Interviewer: The target is an HD domain-containing protein: MINRLHMAMIELYKGDAKRIQHFCKVHSYAKLIAQMENVDDKCLFIIETAALTHDIGIHTCEEKYGECGGKLQEKEGPAIAAGLLDRLGFDSEVSERVQYLIGHHHTYNNIDGIDYQILVEADFLVNICDDNLTKDAALKAYNNIFKTESGKKICQEMFGL

The starting nanobody, numbered sequentially, is: QVQLVESGGGSVQAGGSLRLSCAASGQISSFQILGWFRQAPGKEREGVAALDTILDMTYYADSVKGRFTVSLDNAKNTVYLQMNSLKPEDTALYYCAAQRTYSFRWRGQKEYDYWGQGTQVTVSA

Predicted complex (target, then binder):
Amino acid sequence: MINRLHMAMIELYKGDAKRIQHFCKVHSYAKLIAQMENVDDKCLFIIETAALTHDIGIHTCEEKYGECGGKLQEKEGPAIAAGLLDRLGFDSEVSERVQYLIGHHHTYNNIDGIDYQILVEADFLVNICDDNLTKDAALKAYNNIFKTESGKKICQEMFGL
Amino acid sequence: QVQLVESGGGSVQAGGSLRLSCAASGQISSFQILGWFRQAPGKEREGVAALDTILDMTYYADSVKGRFTVSLDNAKNTVYLQMNSLKPEDTALYYCAAQRTYSFRWRGQKEYDYWGQGTQVTVSA
């Protein structure tokens, strides 16, 4: 089911290799962190689904607003994800949690679960690199954002902290 | 709901200093990015400085780096912009703005949910 979702996201973002690579990378790190933290199978499924779909709102944001950052993605993404996940036959409880995660994945001051925390950590690992943040910024993120032992370890190794 | 009110603008001679204040009606610490923008007559509004409350970092436009300092006083629910060594080119209407969500694009005006009404800064030669 995850592979069907992954292919559906690639098709939805046809021609946008940068965005496709982004959600592939976030999914890979989110899955790795979740497995190393020993989350249960339902939590892992939610994390993988959310990681693949977290940026689903970007194209709509770019068409409506001419740009797309965290606020606009959180506004536009949930409804688009709901439609895709429904078409693919995802359970409603999974879809509702994934919509919540998409709607909050750039809001870091009220994280309410390990699935949310892992998604935020995985997204940060990719964005620190893709946005060319400094080593000092990576260290600040390590201290202020990363909470899982696995995410901290990966962050340290990736950025030489 | 949340209101941002700037103060501290005025007229000053080149080389002088001013401190702008931005008071929030809600908890200012709940915002993830706090930004200062400016708009000179006939120009586009541009990002000047920002405080990142998530990474605990500050950002500055190249034109003001070393001269301007952004800071936050949580107890007073106020963000400040200290402007030193002012130049006539700094003359503009200065705006305080805040993001509830997080974006590394601190200059992206559309990422900001709340805006003040602006305070005028005029720097004479």

All structures and binding effects here, however plausible, are predictions rather than measurements.

How do Thr101Ser, Gly108Ser and Lys110Leu, in the binder's CDR3, affect the favourability of binding?

Designer: It is predicted to go up, making this design the reference. Ser101 gives up packing on the target's Gly70, Glu74 and His106 but hydrogen-bonds to Glu74. Ser108 adds a hydrogen bond to Glu67. Leu110 trades lysine's bond to the Tyr65 backbone for packing on Tyr65 and Leu72, which suit a hydrophobic partner. No single substitution can take the credit.

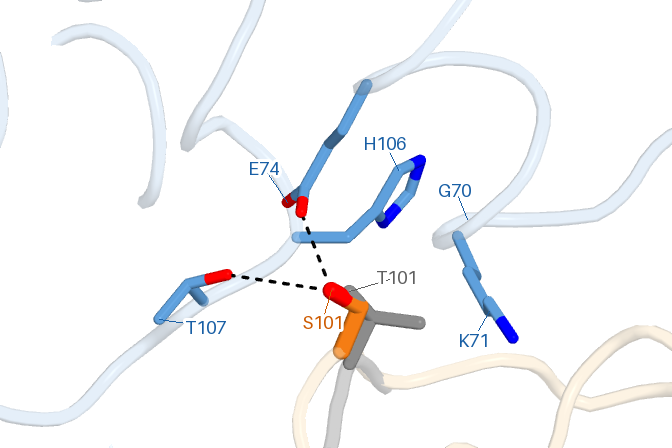
Thr101Ser near target Glu74 and His106, with the old side chain gray, the new orange and target residues blue. Only one of the repeated predictions is pictured each time, with dashes for its possible hydrogen bonds; some don't hold up in repeat predictions, and the text doesn't count them.

Interviewer: Would you expect Ile54Trp in CDR2 with Tyr102Gln in CDR3 to help engagement?

Designer: No, they should hinder it greatly, and no reliable pose emerges. In the reference, Ile54 sits against the target's Tyr108, Phe124 and Ile145, and Tyr102 against His106 and Tyr108. Tryptophan may crowd that patch, while glutamine removes an aromatic surface.

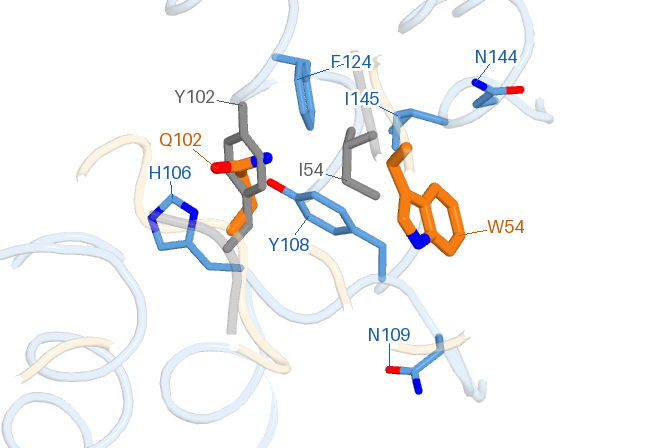
Ile54Trp and Tyr102Gln with target His106, Tyr108, Phe124 and Ile145.

Interviewer: Briefly: Ser30Asn plus Gln32Lys, in CDR1, and binding?

Designer: They are predicted to impair it. Position 30 loses its backbone hydrogen bond to the target's Asn109. Gln32 bonds to the His106 and Tyr108 backbones, whereas lysine bonds to Thr107 and Asn109, perhaps a poorer arrangement.

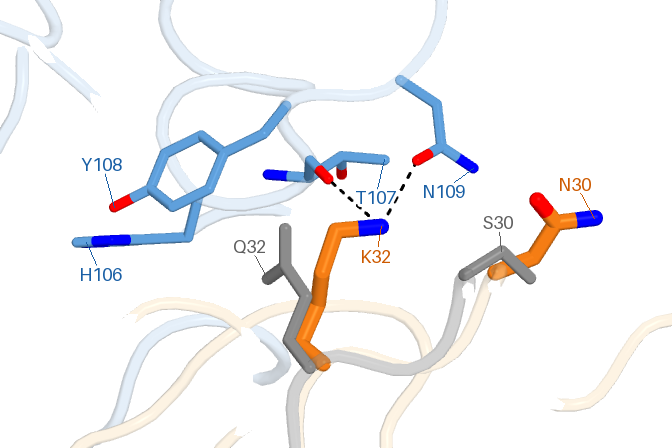
Ser30Asn and Gln32Lys beside target residues His106 to Asn109.

Interviewer: Rate Asp56Glu, in CDR2, as positive, negative or null for affinity.

Designer: Positive, the predictions say, and it joins the reference. Both acids form a salt bridge with the target's Lys140. Glutamate loses a backbone hydrogen bond to that lysine but gains a bond to Asn144, so its extra methylene probably lets it reach both partners.

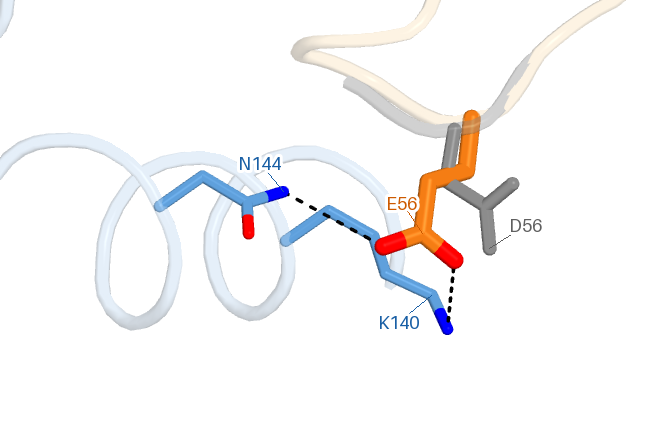
Asp56Glu with target Lys140 and Asn144.

Interviewer: Does Leu110Gly represent an improvement in binding?

Designer: No, a predicted regression. Leucine rests on the target's Tyr65, Glu67 and Leu72, while glycine only grazes Glu67 and Gly69. As this substitution comes alone, it suggests that the hydrophobic packing matters.

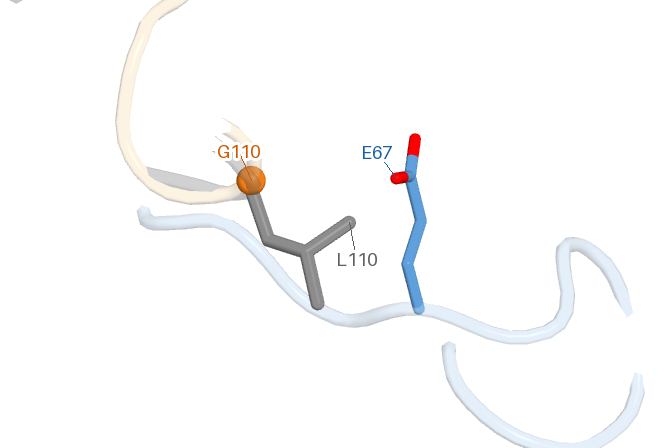
Leu110Gly near target Glu67, with the old binder overlaid on the new pose.

Interviewer: Relative to the reference, is a design with Ser30Leu, Arg100Asn and Tyr112Trp tighter or looser?

Designer: Looser, as modelled. Leu30 keeps the backbone bond to the target's Asn109, and CDR3 position 100 makes little contact either way. Trp112 loses tyrosine's backbone bond to Lys71, and the binder's Ser101 lets go of Glu74 and Thr107. The substitutions may unsettle CDR3.

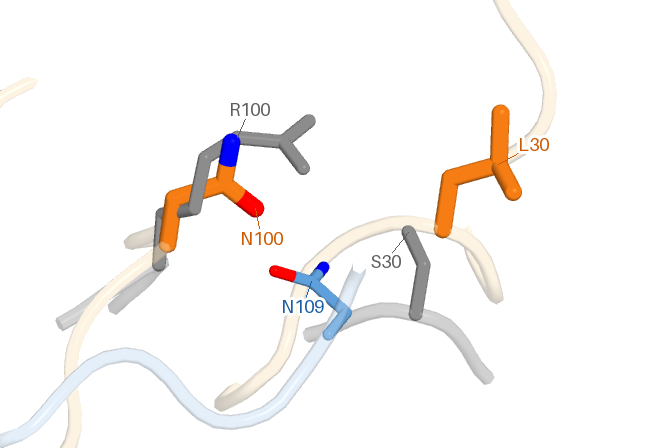
Ser30Leu and Arg100Asn near target Asn109.

Interviewer: What do Ser108Asp and Leu110Asp do to the favourability of binding?

Designer: It goes down in the prediction. Position 108 loses its hydrogen bond to the target's Glu67. Asp110 gives up leucine's packing on Tyr65 and Leu72 and puts a negative charge beside that same glutamate, which probably repels it.

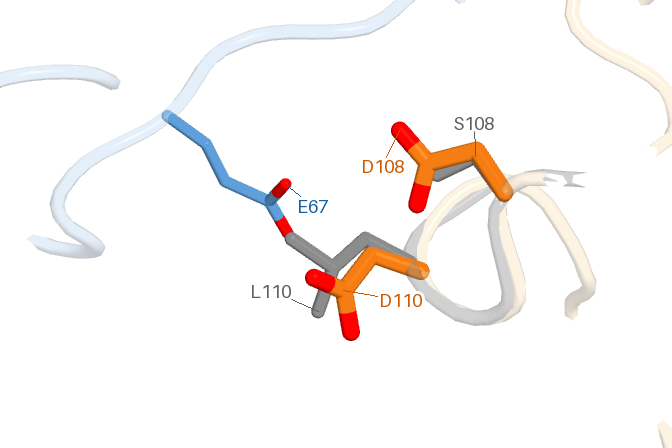
Ser108Asp and Leu110Asp near target Glu67, with the old binder overlaid on the new pose.

Interviewer: Should Gln32Arg, Ser101Phe and Asp113Thr help the binder engage?

Designer: No, they should hinder it severely, and the placement becomes uncertain. Phenylalanine cannot make Ser101's side-chain hydrogen bonds, and threonine cannot replace the salt bridge from CDR3's Asp113 to the target's Lys71. Gln32's bonding amide goes too, so the cause is hard to assign.

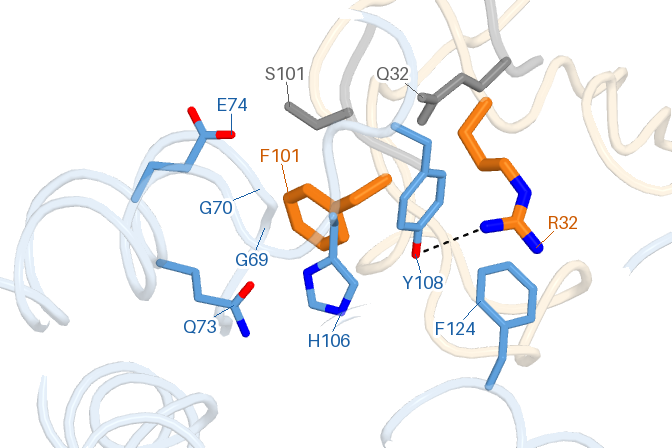
Gln32Arg and Ser101Phe with target Gly70, Glu74, His106 and Tyr108.

Interviewer: In brief, what about Gln32Gly, Ile33Leu and Glu111Gly?

Designer: They greatly impair predicted binding, leaving no dependable pose. Ile33 has no lasting target contact, but CDR3's Glu111 hydrogen-bonds to the backbones of the target's Gly69, Gly70 and Lys71, despite lying near acidic Glu67. Losing that anchor is a plausible cause, and the two glycines may also loosen their loops.

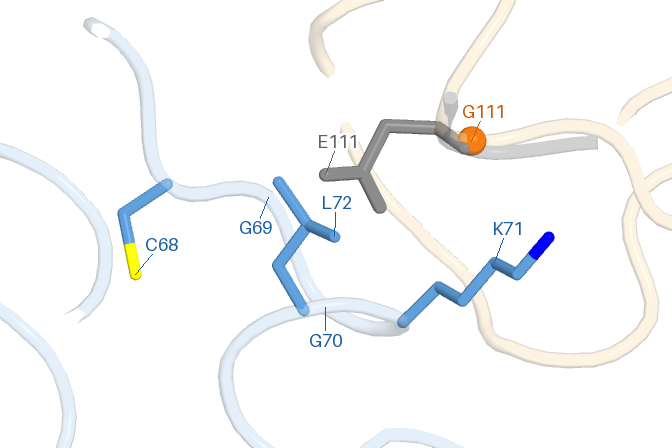
Glu111Gly beside target residues Cys68 to Leu72.

Interviewer: How do you rate Ser101Met with Leu110Phe for affinity?

Designer: Negative, by the predictions, and the pose shifts. Met101 packs on the target's Gly70 and His106 without serine's bonds to Glu74 and Thr107. Phe110 keeps only Glu67 of leucine's partners, so extra hydrophobic bulk does not appear to give a better fit.

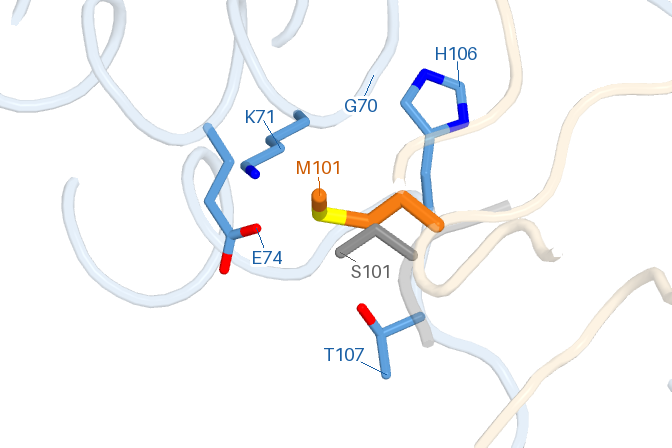
Ser101Met with target Gly70, Glu74, His106 and Thr107.

Interviewer: Is the design with Glu56Arg, Ser101Tyr and Glu111Arg an improvement?

Designer: No, a large predicted regression, with the binder displaced. Arg56 loses the salt bridge to the target's Lys140 and the bond to Asn144. Tyr101 replaces hydrogen bonds with packing on Gly70, Lys71 and Glu74. Arg111 bonds to the Cys68 backbone instead of Gly69 through Lys71, whose backbone amides probably suit a carboxylate better.

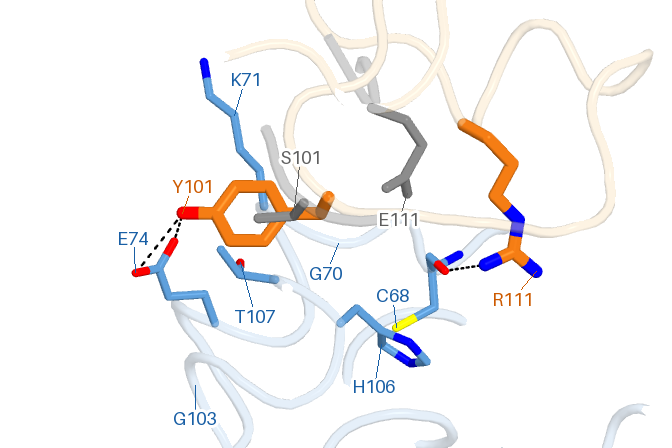
Ser101Tyr and Glu111Arg with target Cys68, Gly70, Lys71 and Glu74.

Interviewer: Do Gln32Ser and Ser103Gln make a tighter or a looser binder?

Designer: Much looser, as computed. Ser32 loses glutamine's contacts with the target's His106 and Tyr108. In CDR3, Ser103 lies against Gly69, whereas Gln103 merely brushes His106. The longer side chain may fit poorly there, though the two effects cannot be separated.

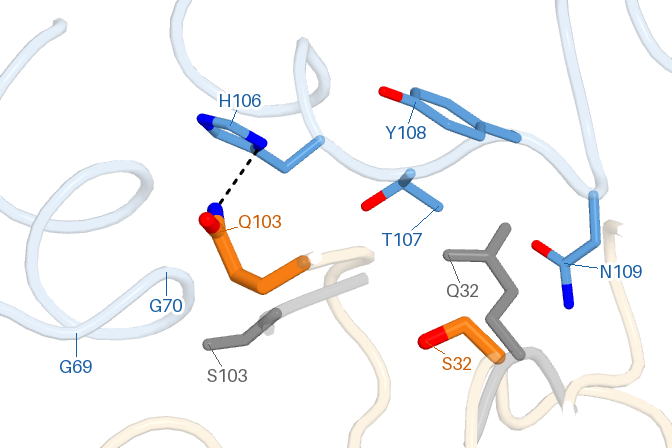
Gln32Ser and Ser103Gln with target Gly69, His106 and Tyr108.

Interviewer: How is the favourability of binding affected by Ile54Met, Ser101Asn and Arg105Tyr?

Designer: It is predicted to fall sharply, with no trustworthy pose. Flexible methionine may fill the target's Tyr108, Phe124 and Ile145 patch less well than branched isoleucine, and asparagine may misplace the hydrogen bonds at 101. Tyrosine also removes the salt bridge from CDR3's Arg105 to Glu67.

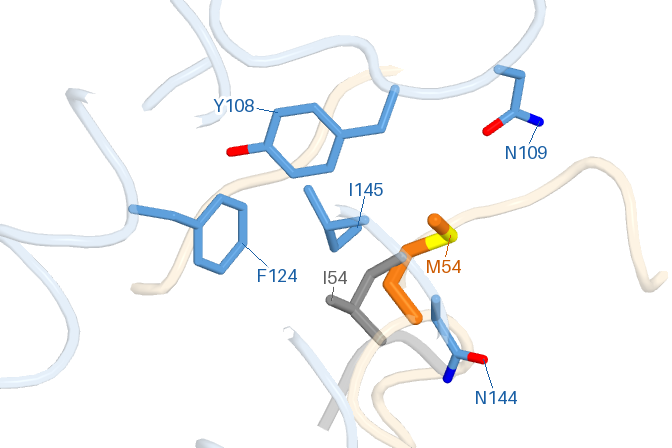
Ile54Met with target Tyr108, Phe124, Asn144 and Ile145.

Interviewer: Would you expect Arg100His and Phe104Arg, both in CDR3, to help?

Designer: Yes, they should help, and this becomes the reference. Position 100 stays at the fringe of the interface. Phe104 only skims the target's Asp131, whereas arginine forms a salt bridge with it. That charge pairing is a plausible explanation, though neither substitution appears alone.

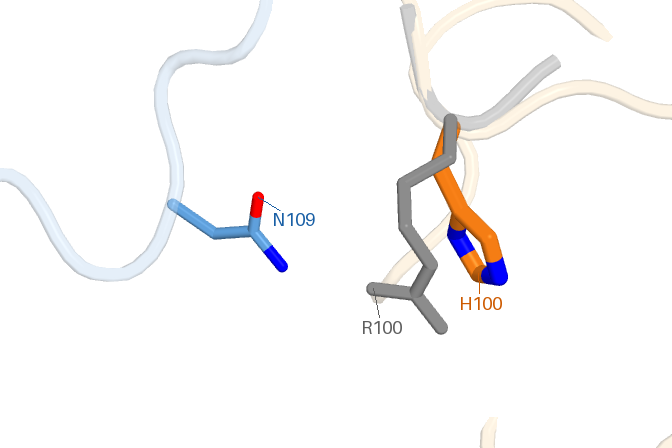
Arg100His near target Asn109.

Interviewer: Briefly: Gln32Ala with Arg105His, and binding?

Designer: They improve it in the prediction, and both are kept. Ala32 loses the bonds to the target's His106 and Tyr108, and His105 loses the Glu67 salt bridge. Meanwhile, the binder's His100 packs on Thr107, Ser101 regains its bond to Thr107, and Ser103 returns to Gly69. CDR3 may settle better, but the contacts do not fully explain the gain. It also cautions against blaming earlier setbacks on losing Gln32's or Arg105's contacts.

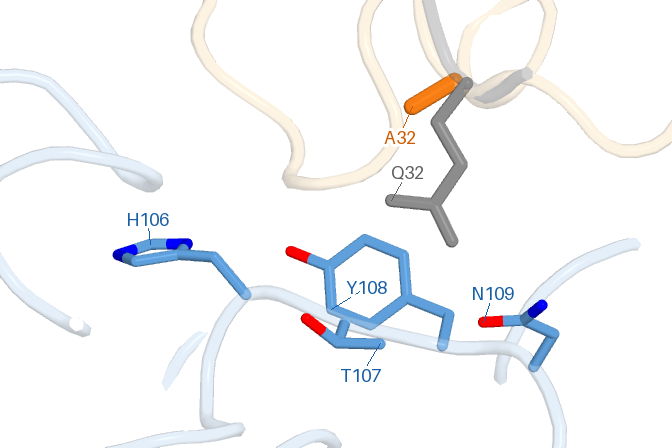
Gln32Ala beside target residues His106 to Asn109.

Interviewer: Which design is best overall?

Designer: That last one, predicted to bind far better than the start, with a confidently modelled interface. It carries Gln32Ala, Asp56Glu, Arg100His, Thr101Ser, Phe104Arg, Arg105His, Gly108Ser and Lys110Leu.

Its sequence is: QVQLVESGGGSVQAGGSLRLSCAASGQISSFAILGWFRQAPGKEREGVAALDTILEMTYYADSVKGRFTVSLDNAKNTVYLQMNSLKPEDTALYYCAAQHSYSRHWRSQLEYDYWGQGTQVTVSA

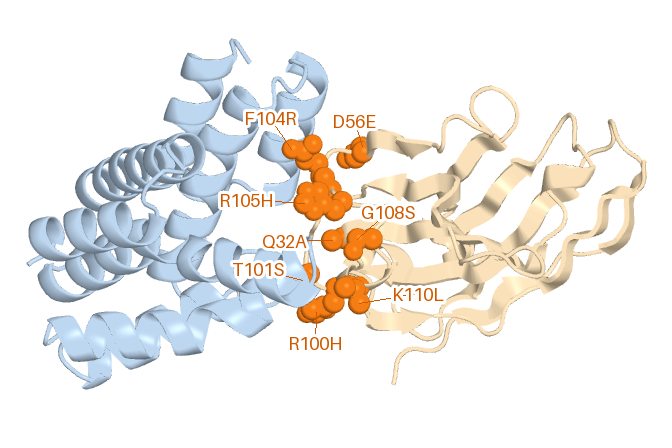
The final complex, with the target pale blue, the binder pale orange and side chains that differ from the start as orange spheres.

Interviewer: What does this target want from a binder?

Designer: The predictions favor an interface carried by CDR2 and CDR3. Hydrophobic packing comes from the binder's Ile54 and Tyr102 on the target's Tyr108 and Phe124, and from Leu110 on Tyr65 and Leu72. Charges pair Glu56 with the target's Lys140, Arg104 with Asp131, and Asp113 with Lys71, while Glu111 holds the backbone from Gly69 to Lys71. Small serines suit binder positions 101, 103 and 108, and position 32 needs no direct contact.

They disfavor larger residues at 101, replacing Ile54 or Glu111, reversing the charge at 56, and adding acids near the target's Glu67, although these changes only appear in combination. The clearest evidence, from single substitutions, favors glutamate over aspartate at 56 and leucine over glycine at 110.